Student: The target is a PadR family transcriptional regulator from Actinomycetes, and the binder is an antibody Fv. Which site does it cover?

Target sequence: MASIRLTRPTLEVLQVLLASTDDDPAWGLRICEEAALGSGTVYPILDRLTERGWIASQEEVVPHPGRPARRFYTLTGTGRKLAEEAVRSRLGQRGTPSPALGADA

Starting design: VH: QVQLVQSGAEVKKPGASVKVSCKASGYTFTSYSIHWVRQAPGQGLEWMGYIVARTGKTKYHQNFKDRVTMTRDTSISTAYMELSRLRSDDTAVYYCARVRKDGRYDPFFEYWGQGTTVTVSS VL: DIVMSQSPSSLSASVGDRVTITCKSSQSVYIEGEGANYLAWYQQKPGKSPKLLIYWVSTLQSGVPDRFSGSGSGTDFTLTISSLQPEDFATYYCQQAGLIKTFGQGTKLEIK

Structure prediction before any mutation:
């Protein structure tokens, strides 16, 4: 049971995770910036995604000098499929044609 | 090689709007946010917010949230900041800025535009 | 917002002097979820854009002379110029670089 409630903030976080790469990995404040969401919103979402097996995390291998290693987040195989479906479903809702083709009255 | 080139100086009356542009070159525009910082004459630096170039998402400082709009056009690698309902105390130099990259996100402004002077006078 | 307070607001010094500028934040600039102090220093000369000097508290930006140094943690930070040069005449700003960024009010350094 890997379900999670798909709030708009959760979808924003999932979009950032989907766009991340090995060269540009997802981590806490970076996710906040890309999603334009505060840490009080993002970290609870990351916790829930981890608990449900959508993402995993690991320590930074070569830490930046002058700070502790960061925690990077990656989508699991199951999580990537579920995230892609969640985002696709949201885009389908946005893409629903307006009923106002021609002159409705 | 990274450059941020801003539009020219503007003179505006109170109540008007101004739209400042910031054209980026020397990097992949969609890989970074563009931040806006202003500086009133003789004053310090004031962060206004940013736009994520890839998505167009924005974050505004509360002091500007009702009056600022940040946009971008990825086809010409250009970010815009529009400030409406101008007051005399909006007279400032407006800068665009980009964070540095050292293999990772670093949230510090390595690259700055040359600044755009906006003068608001009656 | 995290308020950044610099001291002094201005000072005059001679070439060769050691100069220390302090920056105090109203809250810690250490971001526990990130494990780092998000603190930088900028130099700005009249009519010019700010220039990044130091980031991550103490790391010198490329091309910055090693007479510049930074230290501190939590809420208390310093910028030191060990032997002041004529080109160091400028205004200096500290910055906390969390999601909502704030700058100190600046310290104007004048060369006697």

Tutor: A patch of helices and loops, including the target's acidic Glu33 and Glu34 and hydrophobic Trp27 and Leu29. All structures and binding effects here are computed, not measured. Binder residues are marked HC for heavy chain or LC for light chain, and unmarked residues are the target's. Numbering is sequential along each chain, not an antibody scheme.

Student: Is the HC Val52Arg variant a stronger or weaker binder than the starting design?

Tutor: Weaker, by prediction. The valine, in CDR-H2, rests against Glu34. Arginine keeps that contact and adds a salt bridge, while HC Lys57 loses touch with Ala36. These contacts don't readily explain the drop. The start remains the running best.

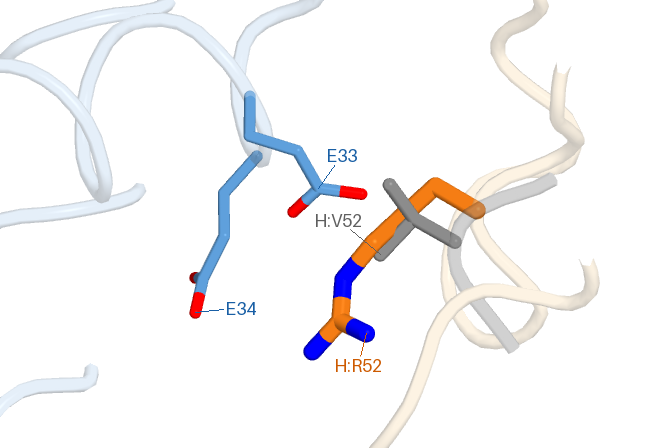
HC Val52Arg beside Glu33 and Glu34, with the old side chain gray, the new one orange and target residues blue. These views use one predicted model apiece and draw its polar contacts as dashes; the text goes by what most predictions agree on, which may be fewer bonds.

Student: I only have budget for variants that improve binding. Does HC Tyr105Leu qualify?

Tutor: It doesn't; predicted binding is flat. This CDR-H3 tyrosine lies against Trp27, Arg30 and Glu33. Leucine retains only the Arg30 contact and the backbone hydrogen bond to Arg70, suggesting that the ring adds little overall. The mutation is not kept.

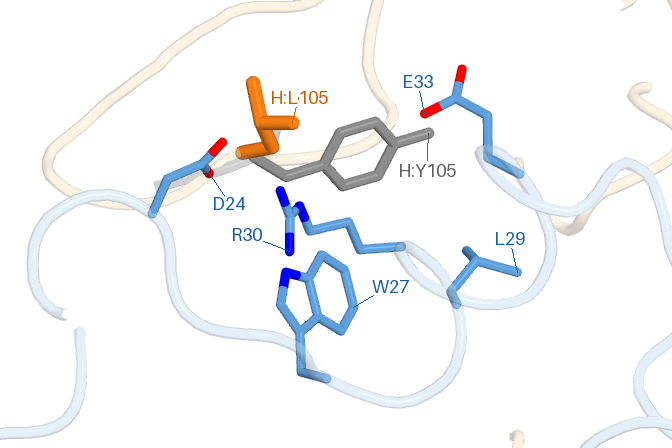
HC Tyr105Leu with target Asp24, Trp27, Leu29, Arg30 and Glu33.

Student: True or false: relative to the running best, HC Tyr50Lys would favor binding.

Tutor: False; it is predicted to disfavor binding strongly. The CDR-H2 tyrosine sits against Glu33 and hydrogen-bonds to its backbone. Lysine might seem suited to an acidic neighbor, but the variant cannot be placed reliably on the target, so its contacts are unknown.

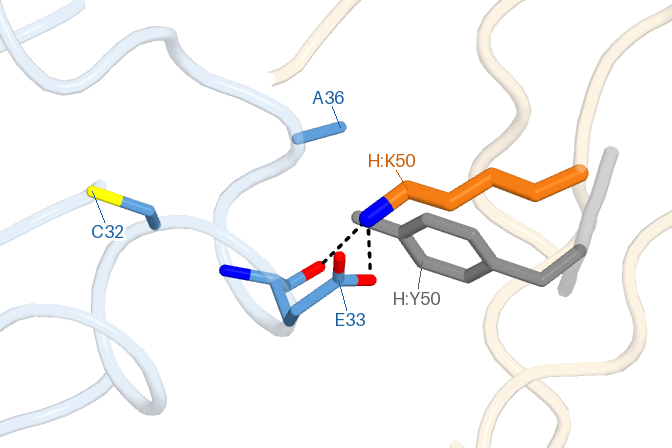
HC Tyr50Lys with target Cys32, Glu33 and Ala36.

Student: Would the binder bind better or worse after HC Tyr50Asn?

Tutor: Much worse, the prediction says, and again no dependable bound structure emerges. Asparagine can form hydrogen bonds, but is probably too short to replace tyrosine's reach and packing at Glu33. We stay with the start.

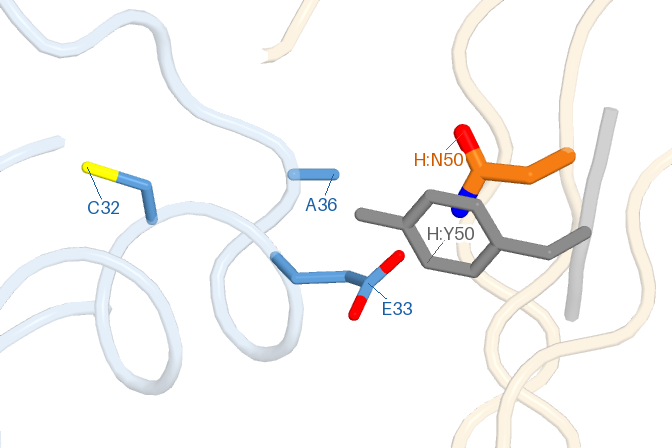
HC Tyr50Asn with target Cys32, Glu33 and Ala36.

Student: Does LC Gly33Arg leave binding unchanged?

Tutor: No, predicted binding goes up. The CDR-L1 glycine only grazes Tyr43, whereas arginine lies along it and forms a salt bridge with Asp47. A long side chain with a positive tip plausibly suits that aromatic and acidic pair. Elsewhere, LC Thr59 gains packing and a hydrogen bond at Gly66, and HC Lys57 loses packing against Glu12. This becomes the running best.

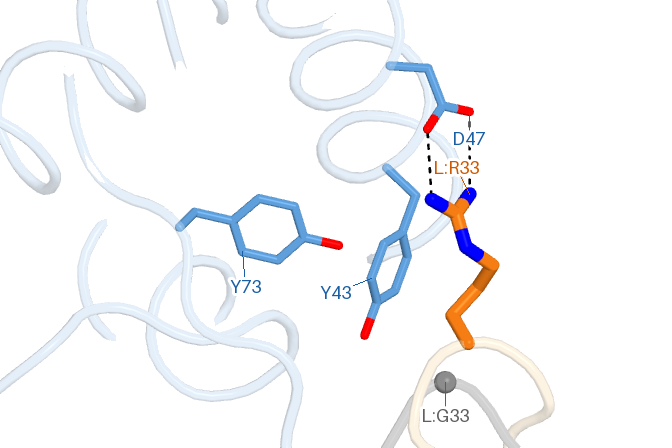
LC Gly33Arg with target Tyr43, Asp47 and Tyr73.

Student: Should LC Glu34Gln be avoided?

Tutor: Not necessarily; it is modelled as neutral, though not carried forward. This CDR-L1 glutamate touches Trp27 and hydrogen-bonds to Tyr43 and the Leu29 backbone. Glutamine keeps only the Tyr43 bond. The charge seems dispensable, although shifts in CDR-H3 may compensate: HC Asp102 gains a salt bridge to Arg67 as HC Arg104 loses one to Glu60.

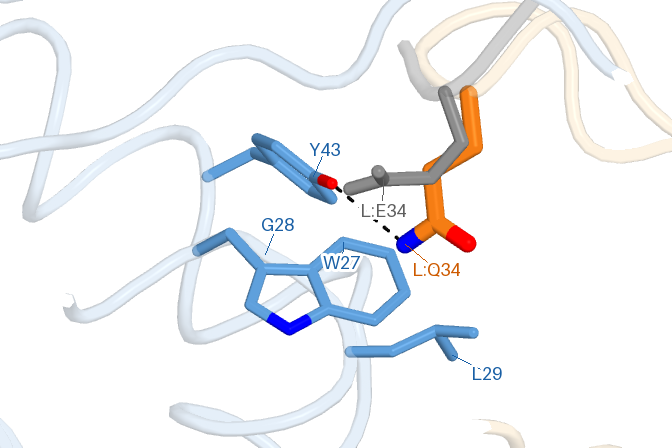
LC Glu34Gln with target Trp27, Gly28, Leu29 and Tyr43.

Student: Is the HC Asp102Val variant stronger or weaker than the running best?

Tutor: Neither, it is predicted to be about on par. Both residues touch His64 from CDR-H3, but valine lacks aspartate's backbone hydrogen bond to it. That bond apparently matters little, and the aspartate stays.

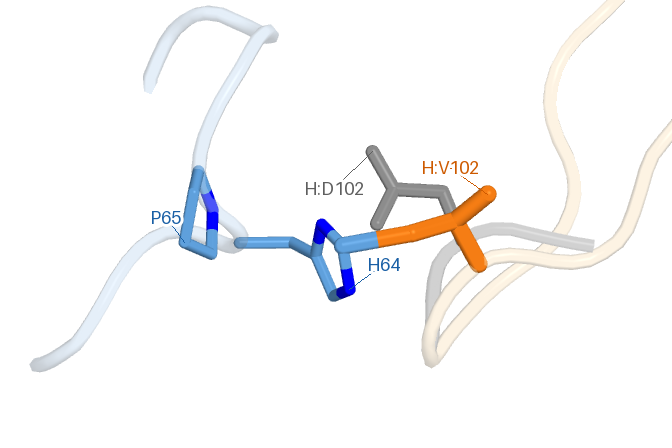
HC Asp102Val with target His64 and Pro65.

Student: Does HC Tyr105Lys earn a place in my budget?

Tutor: It does; computed binding goes up. Tyrosine's contacts with Trp27, Arg30, Glu33 and Arg70 give way to a salt bridge with Asp24, despite the positive Arg30 nearby. The loop's other contacts shift too: the HC Gly103 backbone now hydrogen-bonds to His64, Arg67 and Arg70, while HC Arg104 leaves both Glu60 and the like-charged Arg67. Since leucine was neutral here, the new charge or this rearrangement is a likelier cause than removal of the ring. The lysine joins LC Arg33 in the running best.

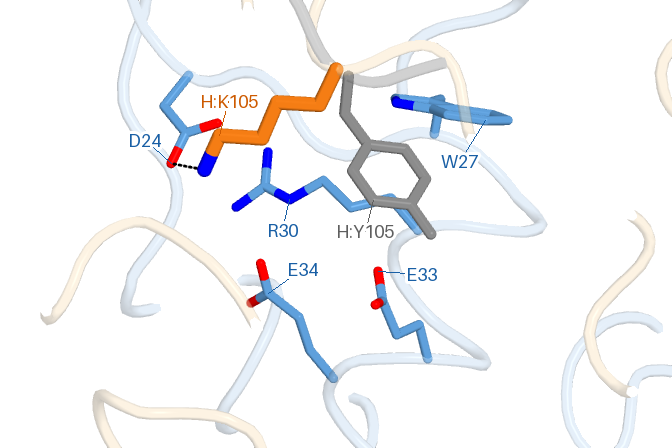
HC Tyr105Lys with target Asp24, Trp27, Arg30, Glu33 and Glu34.

Student: True or false: LC Arg33Tyr would favor binding.

Tutor: False; it is expected to disfavor binding. Tyrosine still meets Tyr43 but cannot form the Asp47 salt bridge, and HC Gly103 loses its bonds to His64 and Arg67. Either loss could contribute, and arginine is retained.

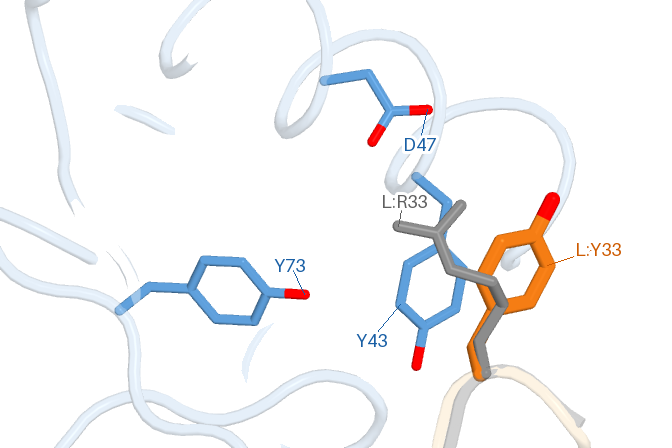
LC Arg33Tyr with target Tyr43, Asp47 and Tyr73.

Student: Would binding be better or worse after HC Gly103Asp + LC Arg33Gly?

Tutor: Far worse, as modelled. HC position 103 loses its backbone bonds to His64, Arg67 and Arg70 and puts a negative charge near Glu60. The LC glycine gives up Asp47 and most of the contact with Tyr43. Both look harmful, but this trial cannot divide the blame. Neither is kept.

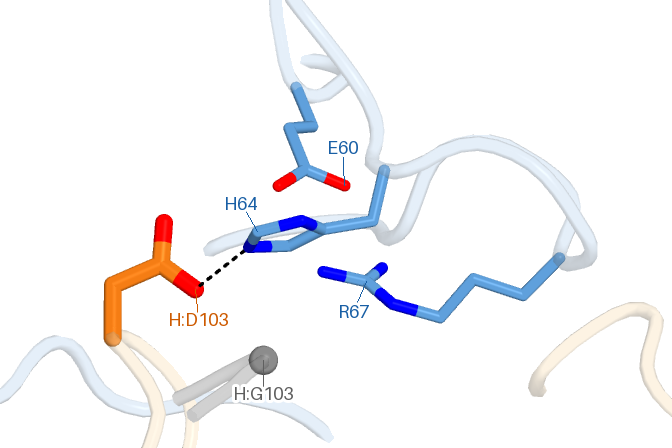
HC Gly103Asp with target Glu60, His64 and Arg67, the old binder laid onto the new pose.

Student: Does HC Tyr50Gly leave binding unchanged?

Tutor: No, predicted binding falls sharply. Glycine makes no lasting contact where tyrosine held Glu33, and HC Ser33 and HC His35 also lose their hydrogen bonds to that glutamate. A new salt bridge to it from LC Lys101 doesn't rescue the design. The tyrosine, which stays, probably organizes this whole cluster.

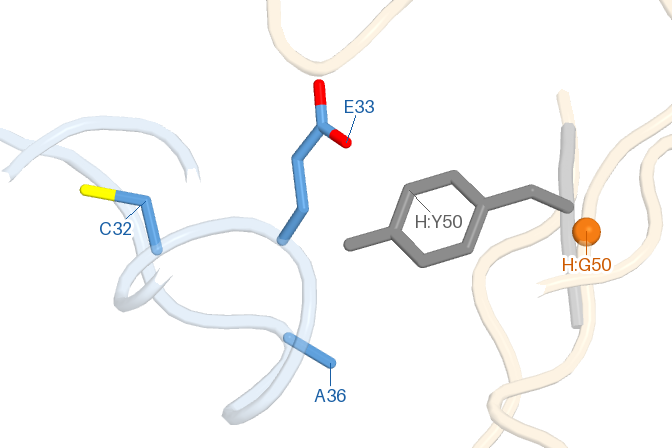
HC Tyr50Gly with target Cys32, Glu33 and Ala36.

Student: Should HC Ser33Asn + HC Arg104Tyr be avoided?

Tutor: No, the pair boosts predicted binding. In CDR-H1, serine hydrogen-bonds to Glu33, while asparagine reaches both Glu33 and Glu34. In CDR-H3, tyrosine keeps arginine's contacts with Pro25 and Phe72 and its backbone bond to Trp27, but not the one to Arg70. HC Arg54 loses its Glu34 salt bridge, and HC Gly103 its bonds to His64 and Arg67. The added hydrogen bond may help, as may a neutral ring on a nonpolar patch, but neither mutation is tested alone. Both enter the running best.

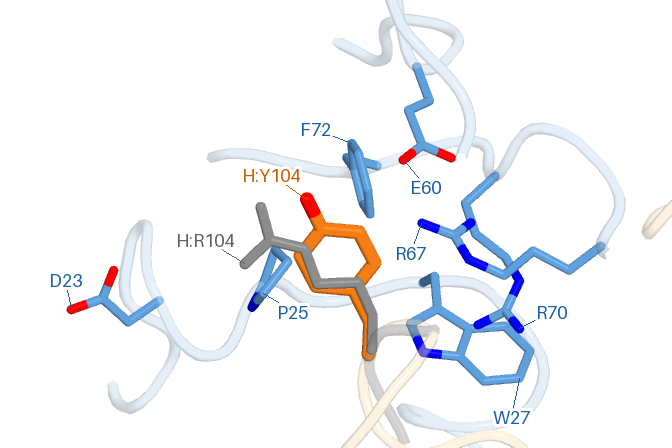
HC Arg104Tyr with target residues including Pro25, Trp27, Arg70 and Phe72.

Student: Is HC Tyr104Trp + LC Arg33Lys stronger or weaker than that design?

Tutor: Neither, the two are computed to be about level. Tryptophan preserves tyrosine's contacts and adds a hydrogen bond to Glu60. Lysine stays against Tyr43 but loses arginine's bridge to Asp47. A gain and a loss might cancel, or both might be small. The running best is unchanged.

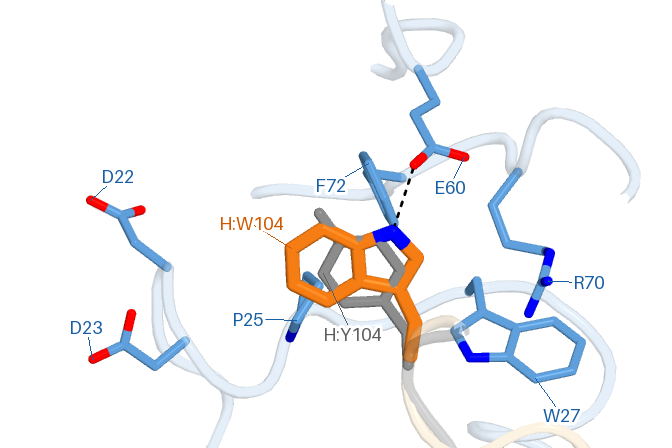
HC Tyr104Trp with target residues including Pro25, Trp27, Glu60 and Phe72.

Student: With my budget limited to improvements, does LC Glu34Asp + LC Tyr38Phe qualify?

Tutor: It doesn't; expected binding is flat. The shorter aspartate keeps the hydrogen bonds to Tyr43 and the Leu29 backbone but gives up packing against Trp27 and Leu29. Phenylalanine, also in CDR-L1, keeps tyrosine's Leu29 contact and adds Trp27. These conservative changes seem tolerated together, but are not adopted.

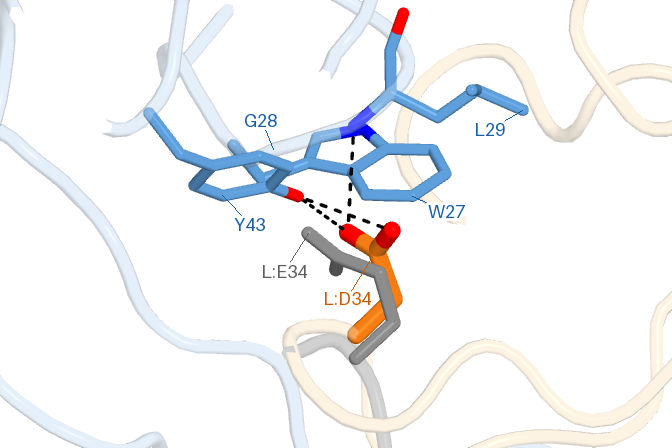
LC Glu34Asp with target Trp27, Gly28, Leu29 and Tyr43.

Student: True or false: relative to the running best, LC Glu34Tyr would favor binding.

Tutor: False; predicted binding drops, so glutamate stays. Tyrosine loses both hydrogen bonds and the fit against Trp27, Gly28 and Leu29, merely brushing Tyr43, Pro68, Ala69 and Tyr73. Glutamate, glutamine and aspartate all bond to Tyr43, so the ring may be too bulky to do likewise.

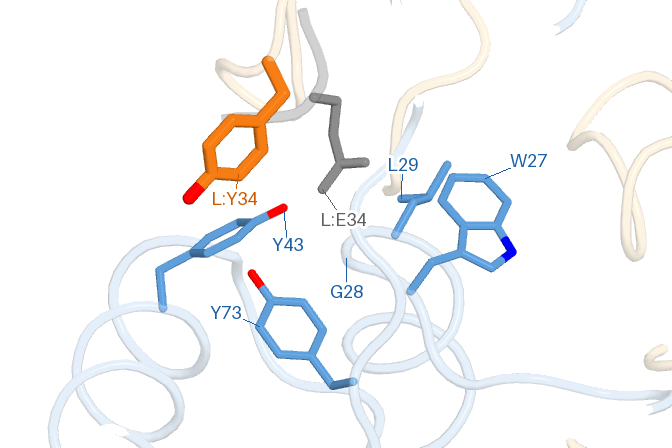
LC Glu34Tyr with target Trp27, Gly28, Leu29, Tyr43 and Tyr73.

Student: Which design comes out best overall?

Tutor: The one carrying HC Ser33Asn + HC Arg104Tyr + HC Tyr105Lys + LC Gly33Arg. It is predicted to bind far better than the start, with a confidently modelled interface.

Its sequence: VH: QVQLVQSGAEVKKPGASVKVSCKASGYTFTSYNIHWVRQAPGQGLEWMGYIVARTGKTKYHQNFKDRVTMTRDTSISTAYMELSRLRSDDTAVYYCARVRKDGYKDPFFEYWGQGTTVTVSS VL: DIVMSQSPSSLSASVGDRVTITCKSSQSVYIEREGANYLAWYQQKPGKSPKLLIYWVSTLQSGVPDRFSGSGSGTDFTLTISSLQPEDFATYYCQQAGLIKTFGQGTKLEIK

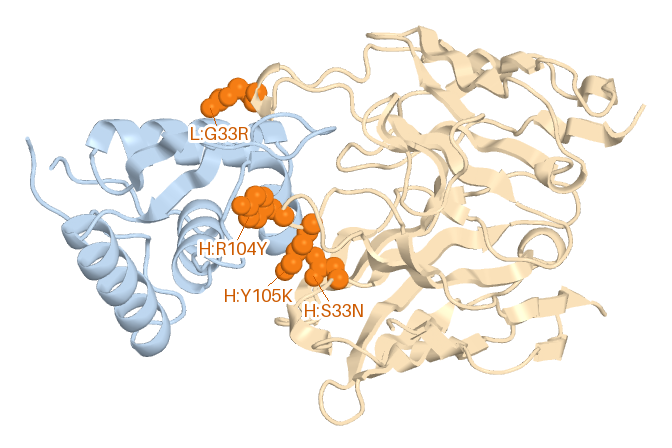
The final complex, with the target pale blue, the binder pale orange and side chains that differ from the start as orange spheres.

Student: So what does this target want from a binder?

Tutor: Most clearly, the predictions favor tyrosine at HC 50, holding Glu33 alongside hydrogen bonds from HC His35 and HC Asn33. They also favor positive residues that reach particular acids: arginine at LC 33 for Asp47, and lysine at HC 105 for Asp24. LC 34 appears to need a modestly sized polar side chain that bonds to Tyr43. An aromatic at HC 104 against Pro25 and Phe72 and a glycine at HC 103 also fit, though the evidence for these, as for HC Asn33, comes from paired mutations.

The predictions argue against replacing HC Tyr50, putting tyrosine at LC 33 or LC 34, and probably placing an acid near Glu60. They also disfavor arginine at HC 52, a reminder that an extra salt bridge need not improve predicted binding.